The target is a bacterial ACT domain-containing protein.

Target sequence: MRDLAIHVTHRPGEIARVATALGRKDVNIKSIAGMGMNTQGIIRIIPDDIEAARSALQDANIRFEESELATALLENKAGELAEVASKLMNVNVNIHAIYVIGLDGELVEVAMAVDDIKKAKKALE

Starting minibinder sequence: GVRIEIEEDVTVNGQRIIKLRVIDDEDDDEIATATLLVDEDGKFTLSLYFEDQRDRERAIEGLPDLLDQVEELLS

Predicted structure:
């Protein structure tokens, strides 16, 4: 699973600008995270069509990077996510964003944007 | 605990996106951004974004309180 980290320079209205650009190529946002500070920031998205999303952002001259996400399937219980975060902290992996991408009564699926995907995957095995 | 403040609530291409500041009640520090993607039935996906990794633990520990407040907000 992959996300797009989109560089933005203005607030407010940056979410609307990005969503509008994606909509021109019929791309839906499955999940969205992040926000810029006053003059710079990052909006992260998981699109339904990654190739169309790249095209839409390129056509709009919007700077972005693409990354692989670390995923985990957790019991829907208090402390489960904190335990995952602790595992990553113990190997010095930073978490930039956490997406809750599925919720099915007993189980929660999360995707995490991290600075070291190989370490993250190894720590979560 | 934590509290939320609505920063932005927009609908674009039929998708409603609500951006929330997540604030630690103890020191009024903004420790994360929460973003909701809300469907027509009122169901949502939630995401957290951290600019400062030192805030990560506080934000995650506050997640149950955050979720309660989000459900109240959307009710």
């Amino acid at each position: 699973m992959r996300d797009l980290a989109i560089h933005v320079t203005h607030r407010p209205g940056e979410i609307a600008r990005v969503a509008t650009a994606l909509g021109r190529k019929d791309v839906n946002i499955k999940s969205i995270a992040g926000m810029g500070m006053n003059t710079q920031g990052i909006i992260r998205i998981i699109p339904d069509d990654i190739e169309a999303a790249r095209s839409a952002l390129q056509d709009a001259n919007i700077r972005f990077e693409e990354s692989e996400l670390a995923t985990a399937l957790l019991e829907n219980k208090a402390g489960e996510l904190a335990e995952v975060a602790s595992k990553l902290m113990n190997v010095n992996v930073n978490i930039h964003a956490i997406y809750v991408i599925g919720l099915d009564g007993e189980l929660v699926e999360v995707a995490m944007a991290v600075d070291d995907i190989k370490k993250a995957k190894k720590a979560l095995e | 605990g934590v509290r939320i403040e609505i920063e932005e609530d927009v609908t674009v291409n039929g998708q409603r996106i609500i951006k929330l500041r997540v604030i630690d009640d103890e020191d009024d520090d903004e420790i994360a951004t929460a973003t909701l993607l809300v469907d027509e039935d009122g169901k949502f996906t939630l995401s957290l974004y951290f600019e400062d990794q030192r805030d990560r633990e506080r934000a995650i520990e506050g997640l149950p309180d955050l979720l309660d407040q989000v459900e109240e907000l959307l009710s």

All structures and binding effects described here are model predictions, and experiments might show something different.

The first design carries Y49P, replacing a tyrosine in binder strand 4 that rests on target G34. Predicted binding is about the same, so the starting sequence remains the baseline. Proline only grazes target A33, G34, H96 and A97, which suggests that the tyrosine contributes little.

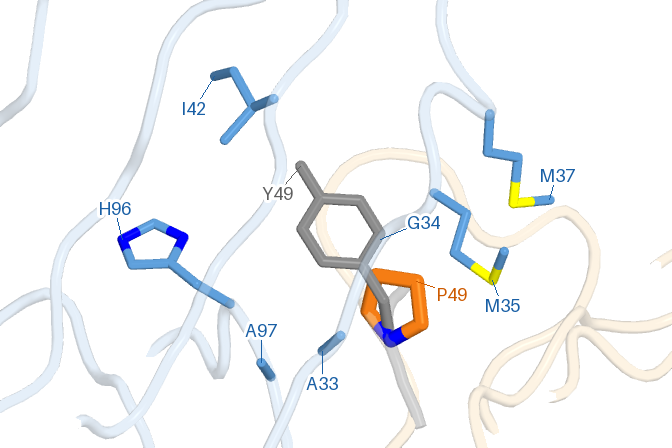
Y49P is shown with the old side chain in gray, the new one in orange and target residues, including A33, G34, H96 and A97, in blue. These views use one predicted model apiece and draw its polar contacts as dashes; the discussion ignores those that don't recur across predictions.

T33H changes a strand 3 threonine that lies against target M35. This design is predicted to bind worse and is set aside. The histidine cannot be placed reliably, leaving the cause unclear.

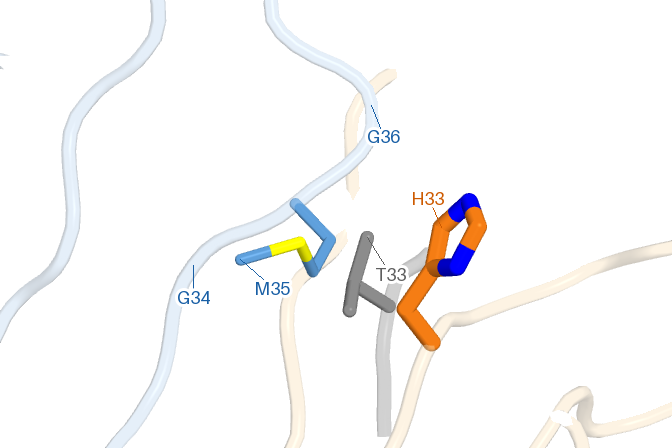
T33H is shown beside target G34, M35 and G36.

S47W+E57V alters a strand 4 serine, which hydrogen-bonds to the backbone of target I32 and touches A33 and Y99, and a helix glutamate that meets target M89. The modelled interaction gets weaker, and both mutations are dropped. No dependable bound structure emerges. Tryptophan may be too bulky so near the target backbone, but its effect cannot be separated from the valine's.

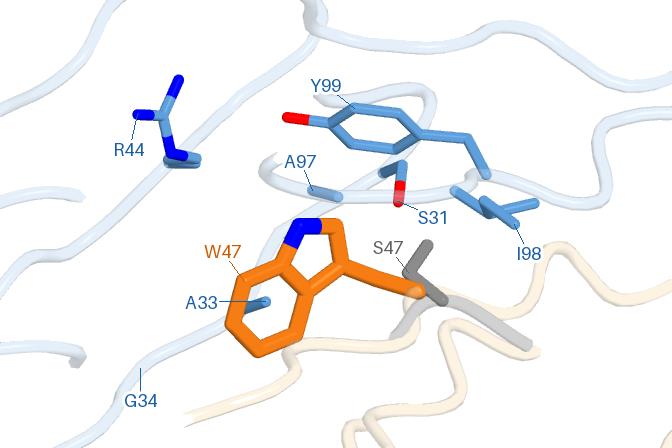
S47W is shown among target S31, A33, I98 and Y99.

L46F+Y49H replaces the strand 4 leucine whose backbone pairs with target V100, along with the tyrosine on target G34. Predicted affinity hardly moves, and the baseline stays. Phenylalanine preserves the pairing, which involves no side-chain atoms. Histidine merely brushes the target around G34 and R44, apparently offering no more than tyrosine.

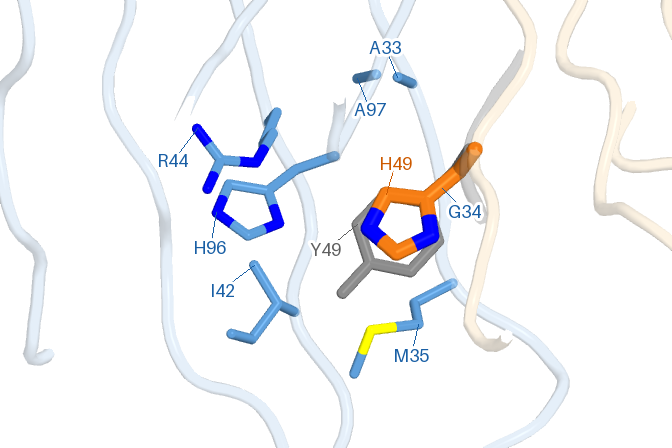
Y49H is shown near target G34, M35, R44, H96 and A97.

K19T shortens a strand 2 lysine that contacts target I15 and M35. The result is a predicted gain, and this design becomes the baseline. Threonine scarcely reaches target I15, so added contact is not the explanation. Removing a charge from beside hydrophobic residues may lower the cost of shedding water.

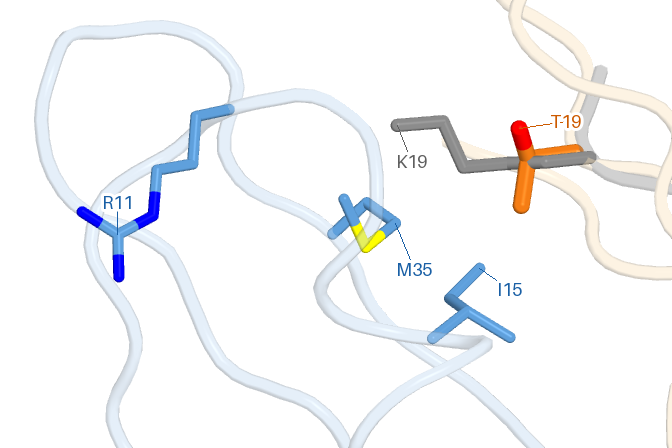
K19T is shown with target R11, I15 and M35.

Y49M exchanges the tyrosine, which in this baseline touches target G34, I42 and R44. The design is predicted to bind far better and is carried forward. Methionine keeps those partners and adds target A33, M35 and A97, although binder F50 loses its backbone hydrogen bond to target H96. A flexible, nonpolar chain probably fits this patch more closely than the rings of tyrosine, histidine or proline.

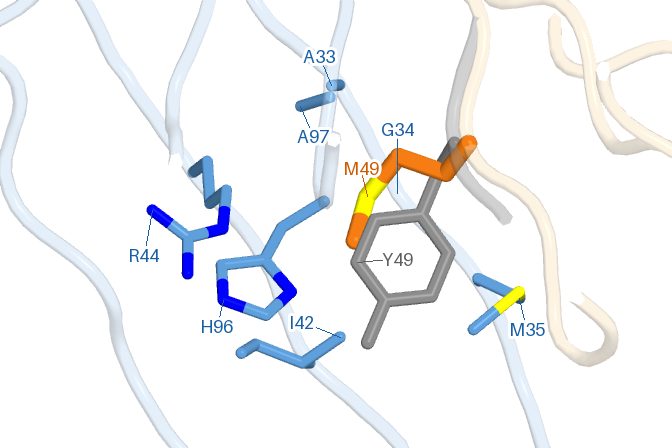
Y49M is shown among target A33, G34, M35, I42, R44 and A97.

E57F puts an aromatic ring in place of the helix glutamate lying on target M89. The mutation is computed to be roughly neutral and is not kept. Phenylalanine meets the same methionine and finds no new partner, suggesting a tolerant position.

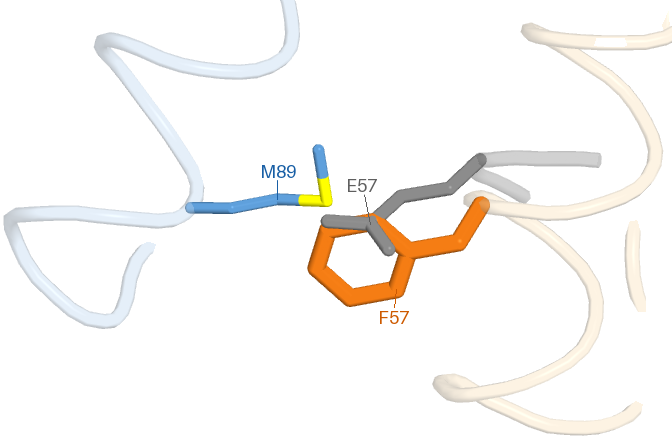
E57F is shown next to target M89.

Q15Y replaces a strand 2 glutamine that both leans on target I29 and hydrogen-bonds to its backbone. Expected affinity is about level, leaving the baseline in place. Tyrosine retains the hydrogen bond without the packing, so the bond may be what matters here.

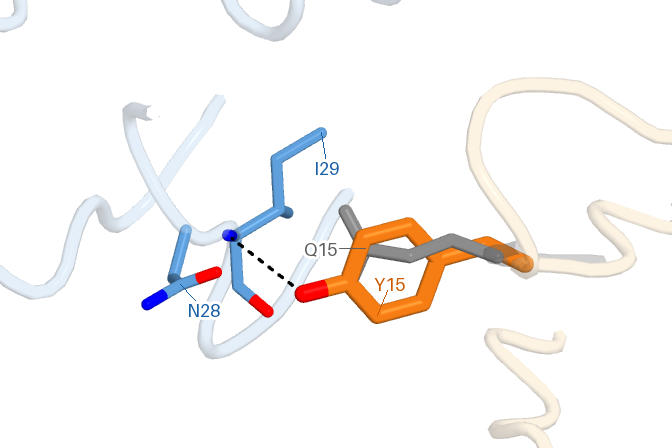
Q15Y is shown beside target N28 and I29.

L46W enlarges the strand 4 leucine paired with the backbone of target V100. A large predicted loss follows, and leucine is retained. The binder docks differently, with tryptophan lying along target I32 to M35 and hydrogen-bonding to the backbone at G34 and G36. Since phenylalanine is tolerated, the larger indole may exceed the room available in the original arrangement.

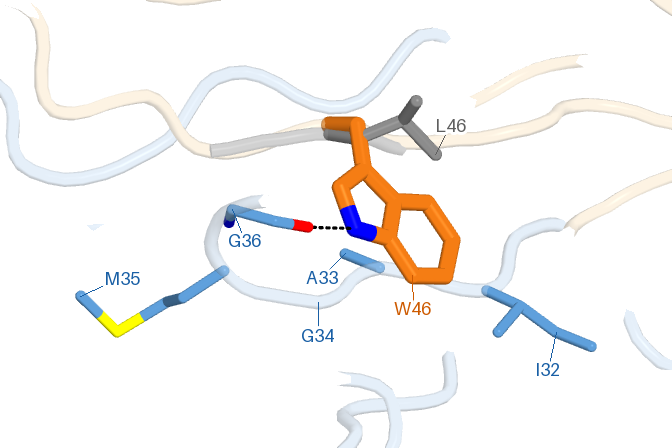
L46W is shown with target I32 to G36, with the old binder overlaid on the new pose.

E8Y+L48W changes a strand 1 glutamate hydrogen-bonded to the backbone of target G13 and a strand 4 leucine whose backbone pairs with target I98. Together they are expected to reduce affinity, and neither is kept. Tyrosine trades the hydrogen bond for contact with target P12 and I15. Tryptophan keeps its pairing and presses on target L81, I98 and V100, while binder I60 loses touch with target I98. Either the missing bond or crowding could outweigh the new packing.

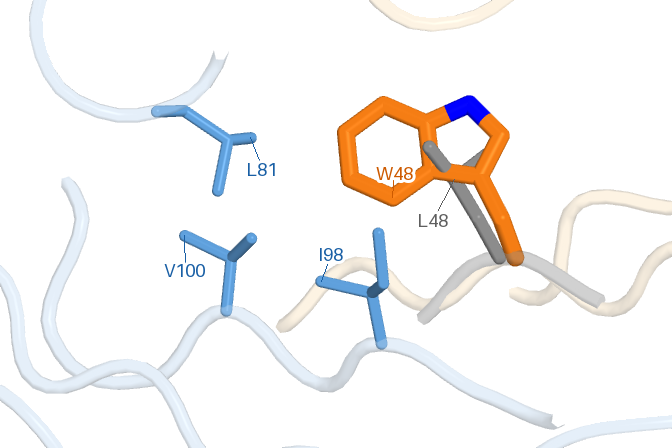
L48W is shown against target L81, I98 and V100.

M49F+F50Y alters the methionine spanning target A33, G34, M35, I42, R44 and A97, and the adjacent loop phenylalanine on target I98. The modelled interaction gets much weaker, so the baseline stands. Binder Y50 touches target I95 and hydrogen-bonds to the backbone at I95 and H96, but binder F49 no longer packs against target A33 or A97. This fits a poor match for rings at position 49, though either mutation could be responsible.

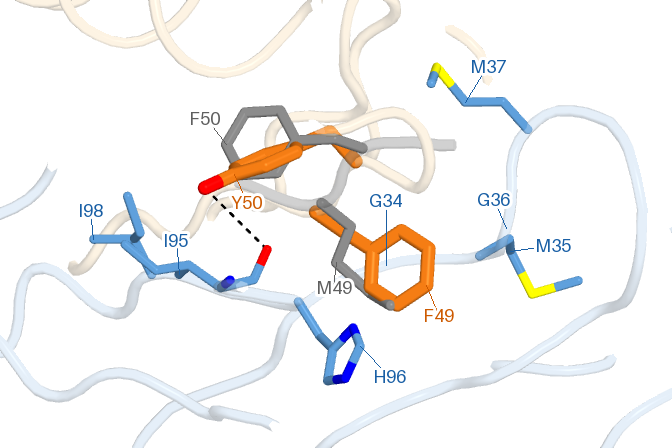
M49F+F50Y is shown near target G34, M35, I95, H96 and I98.

F44W+S47G makes two changes in strand 4. The phenylalanine just skims target L103, while the serine bonds to the backbone of target I32 and touches A33 and Y99. The pair is computed to be favorable and enters the baseline. Tryptophan settles onto target L103, glycine pairs backbone to backbone with target I32, and binder T45 gains hydrogen bonds to target K30 and S31. Fuller hydrophobic cover and a closer approach of the strands may both contribute.

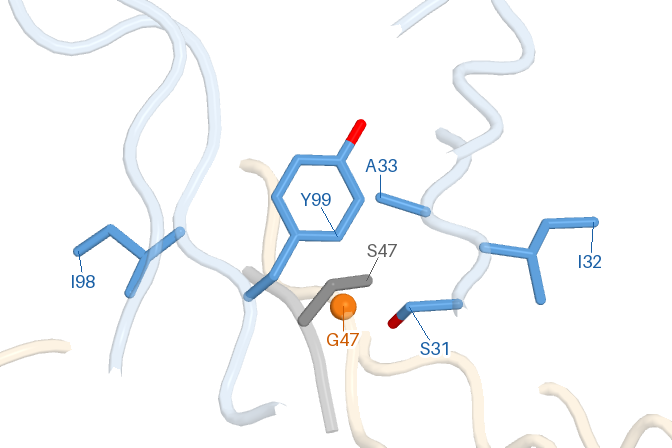
S47G is shown with target S31, I32, A33, I98 and Y99.

L67M swaps a helix leucine that rests on target V100. There is no appreciable predicted change, and the mutation is left out. Methionine contacts target L103 instead, apparently an even exchange of hydrophobic partners.

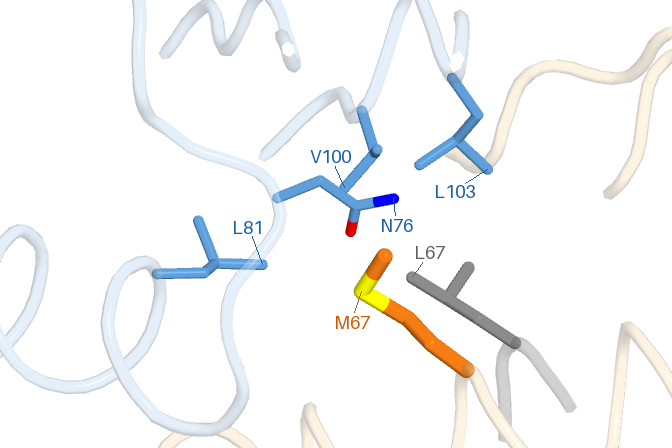
L67M is shown near target N76, L81, V100 and L103.

E61A+L67I changes the same leucine on target V100, plus a helix glutamate with no consistent target partner. This design is expected to enhance affinity and becomes the baseline. Isoleucine reaches both target V100 and L103, and alanine lightly touches target A78 and A82. Bridging the two hydrophobic residues may help, as may removing a charge near a nonpolar surface, but neither effect is isolated.

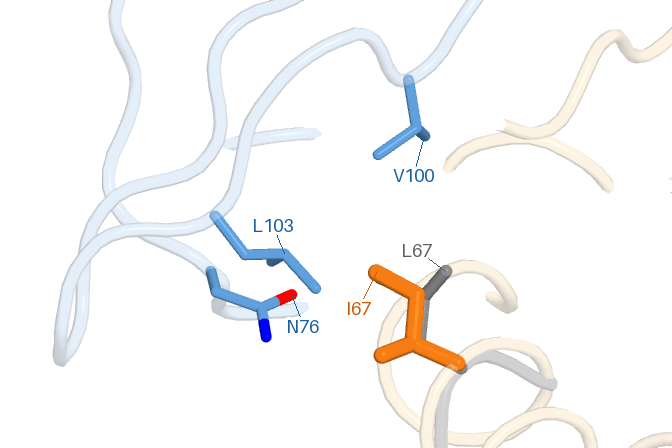
L67I is shown beside target N76, V100 and L103.

T35M+M49R replaces a strand 3 threonine, which contacts target I32 and A33 and bonds to the G34 backbone, and the methionine in the patch around target I42 and R44. The design is predicted to bind far worse and is discarded. The new methionine reaches target I15 but lacks the hydrogen bond. Arginine gives up target A33 and A97 and brings its positive charge close to target R44. Repulsion is a plausible cause, possibly compounded by the lost bond.

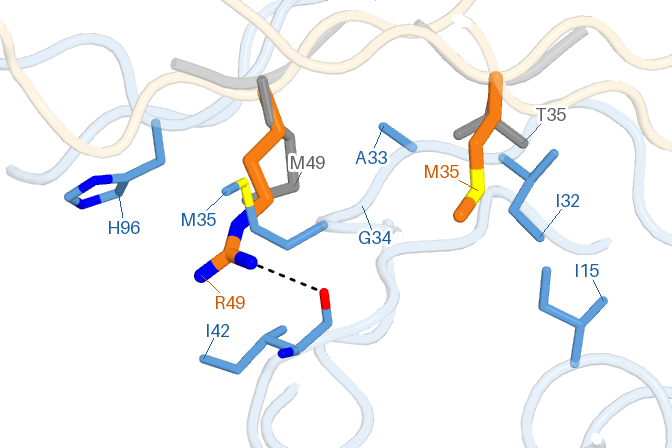
T35M+M49R is shown among target I15, I32, A33, G34, M35 and I42.

E30Q+R56Q neutralizes a strand 3 glutamate lacking any stable target contact and a helix arginine that lies on target M89 and bonds to the V93 backbone. Modelled binding is essentially unchanged, and so is the baseline. Binder Q30 still has no regular partner, while Q56 meets target I95, perhaps offsetting the lost arginine contacts.

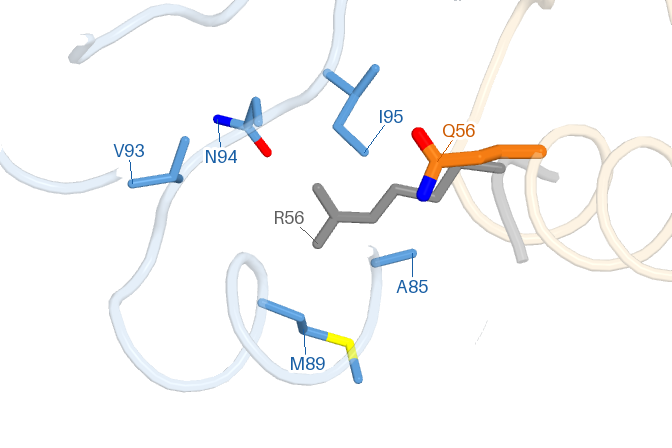
R56Q is shown near target M89, V93, N94 and I95.

The best design overall is K19T+F44W+S47G+Y49M+E61A+L67I. It is predicted to bind far better than the starting binder, and its interface is modelled with confidence.

Final sequence: GVRIEIEEDVTVNGQRIITLRVIDDEDDDEIATATLLVDEDGKWTLGLMFEDQRDRERAIAGLPDLIDQVEELLS

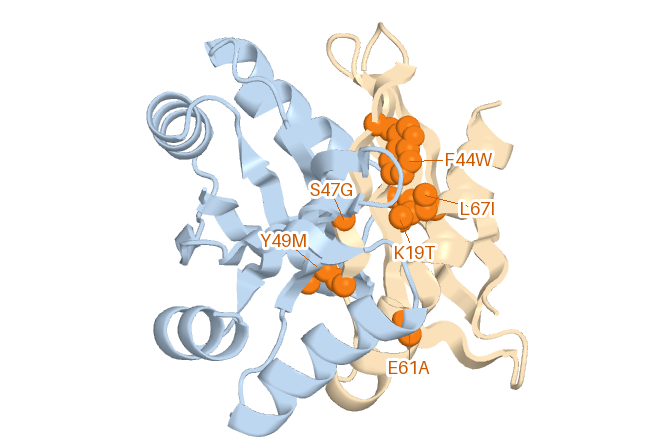
The whole final complex is shown with the target in pale blue, the binder in pale orange and the mutated side chains as orange spheres.

The predictions favor a binder anchored by backbone hydrogen bonds along strand 4, where binder L46, G47 and L48 pair with target V100, I32 and I98, respectively. Polar binder residues N13, Q15, T35, T45 and Q53 add further bonds to the target backbone. The clearest side-chain preference is for flexible, uncharged methionine at binder position 49, covering target A33, G34, M35, I42, R44 and A97. At binder position 19, short, neutral threonine is preferred to lysine.

Hydrophobic contacts surround this center, with binder I17 and L37 on target I32, and binder I60, L63 and P64 on target L81. On the evidence of paired mutations, the predictions also favor a large aromatic at binder position 44 together with glycine at 47, and alanine at 61 together with isoleucine at 67.

They argue against histidine at binder position 33 and tryptophan at 46. With less certainty, because each comes with a second mutation, they also disfavor tryptophan at 47 or 48, phenylalanine at 49, and a positive charge facing target R44.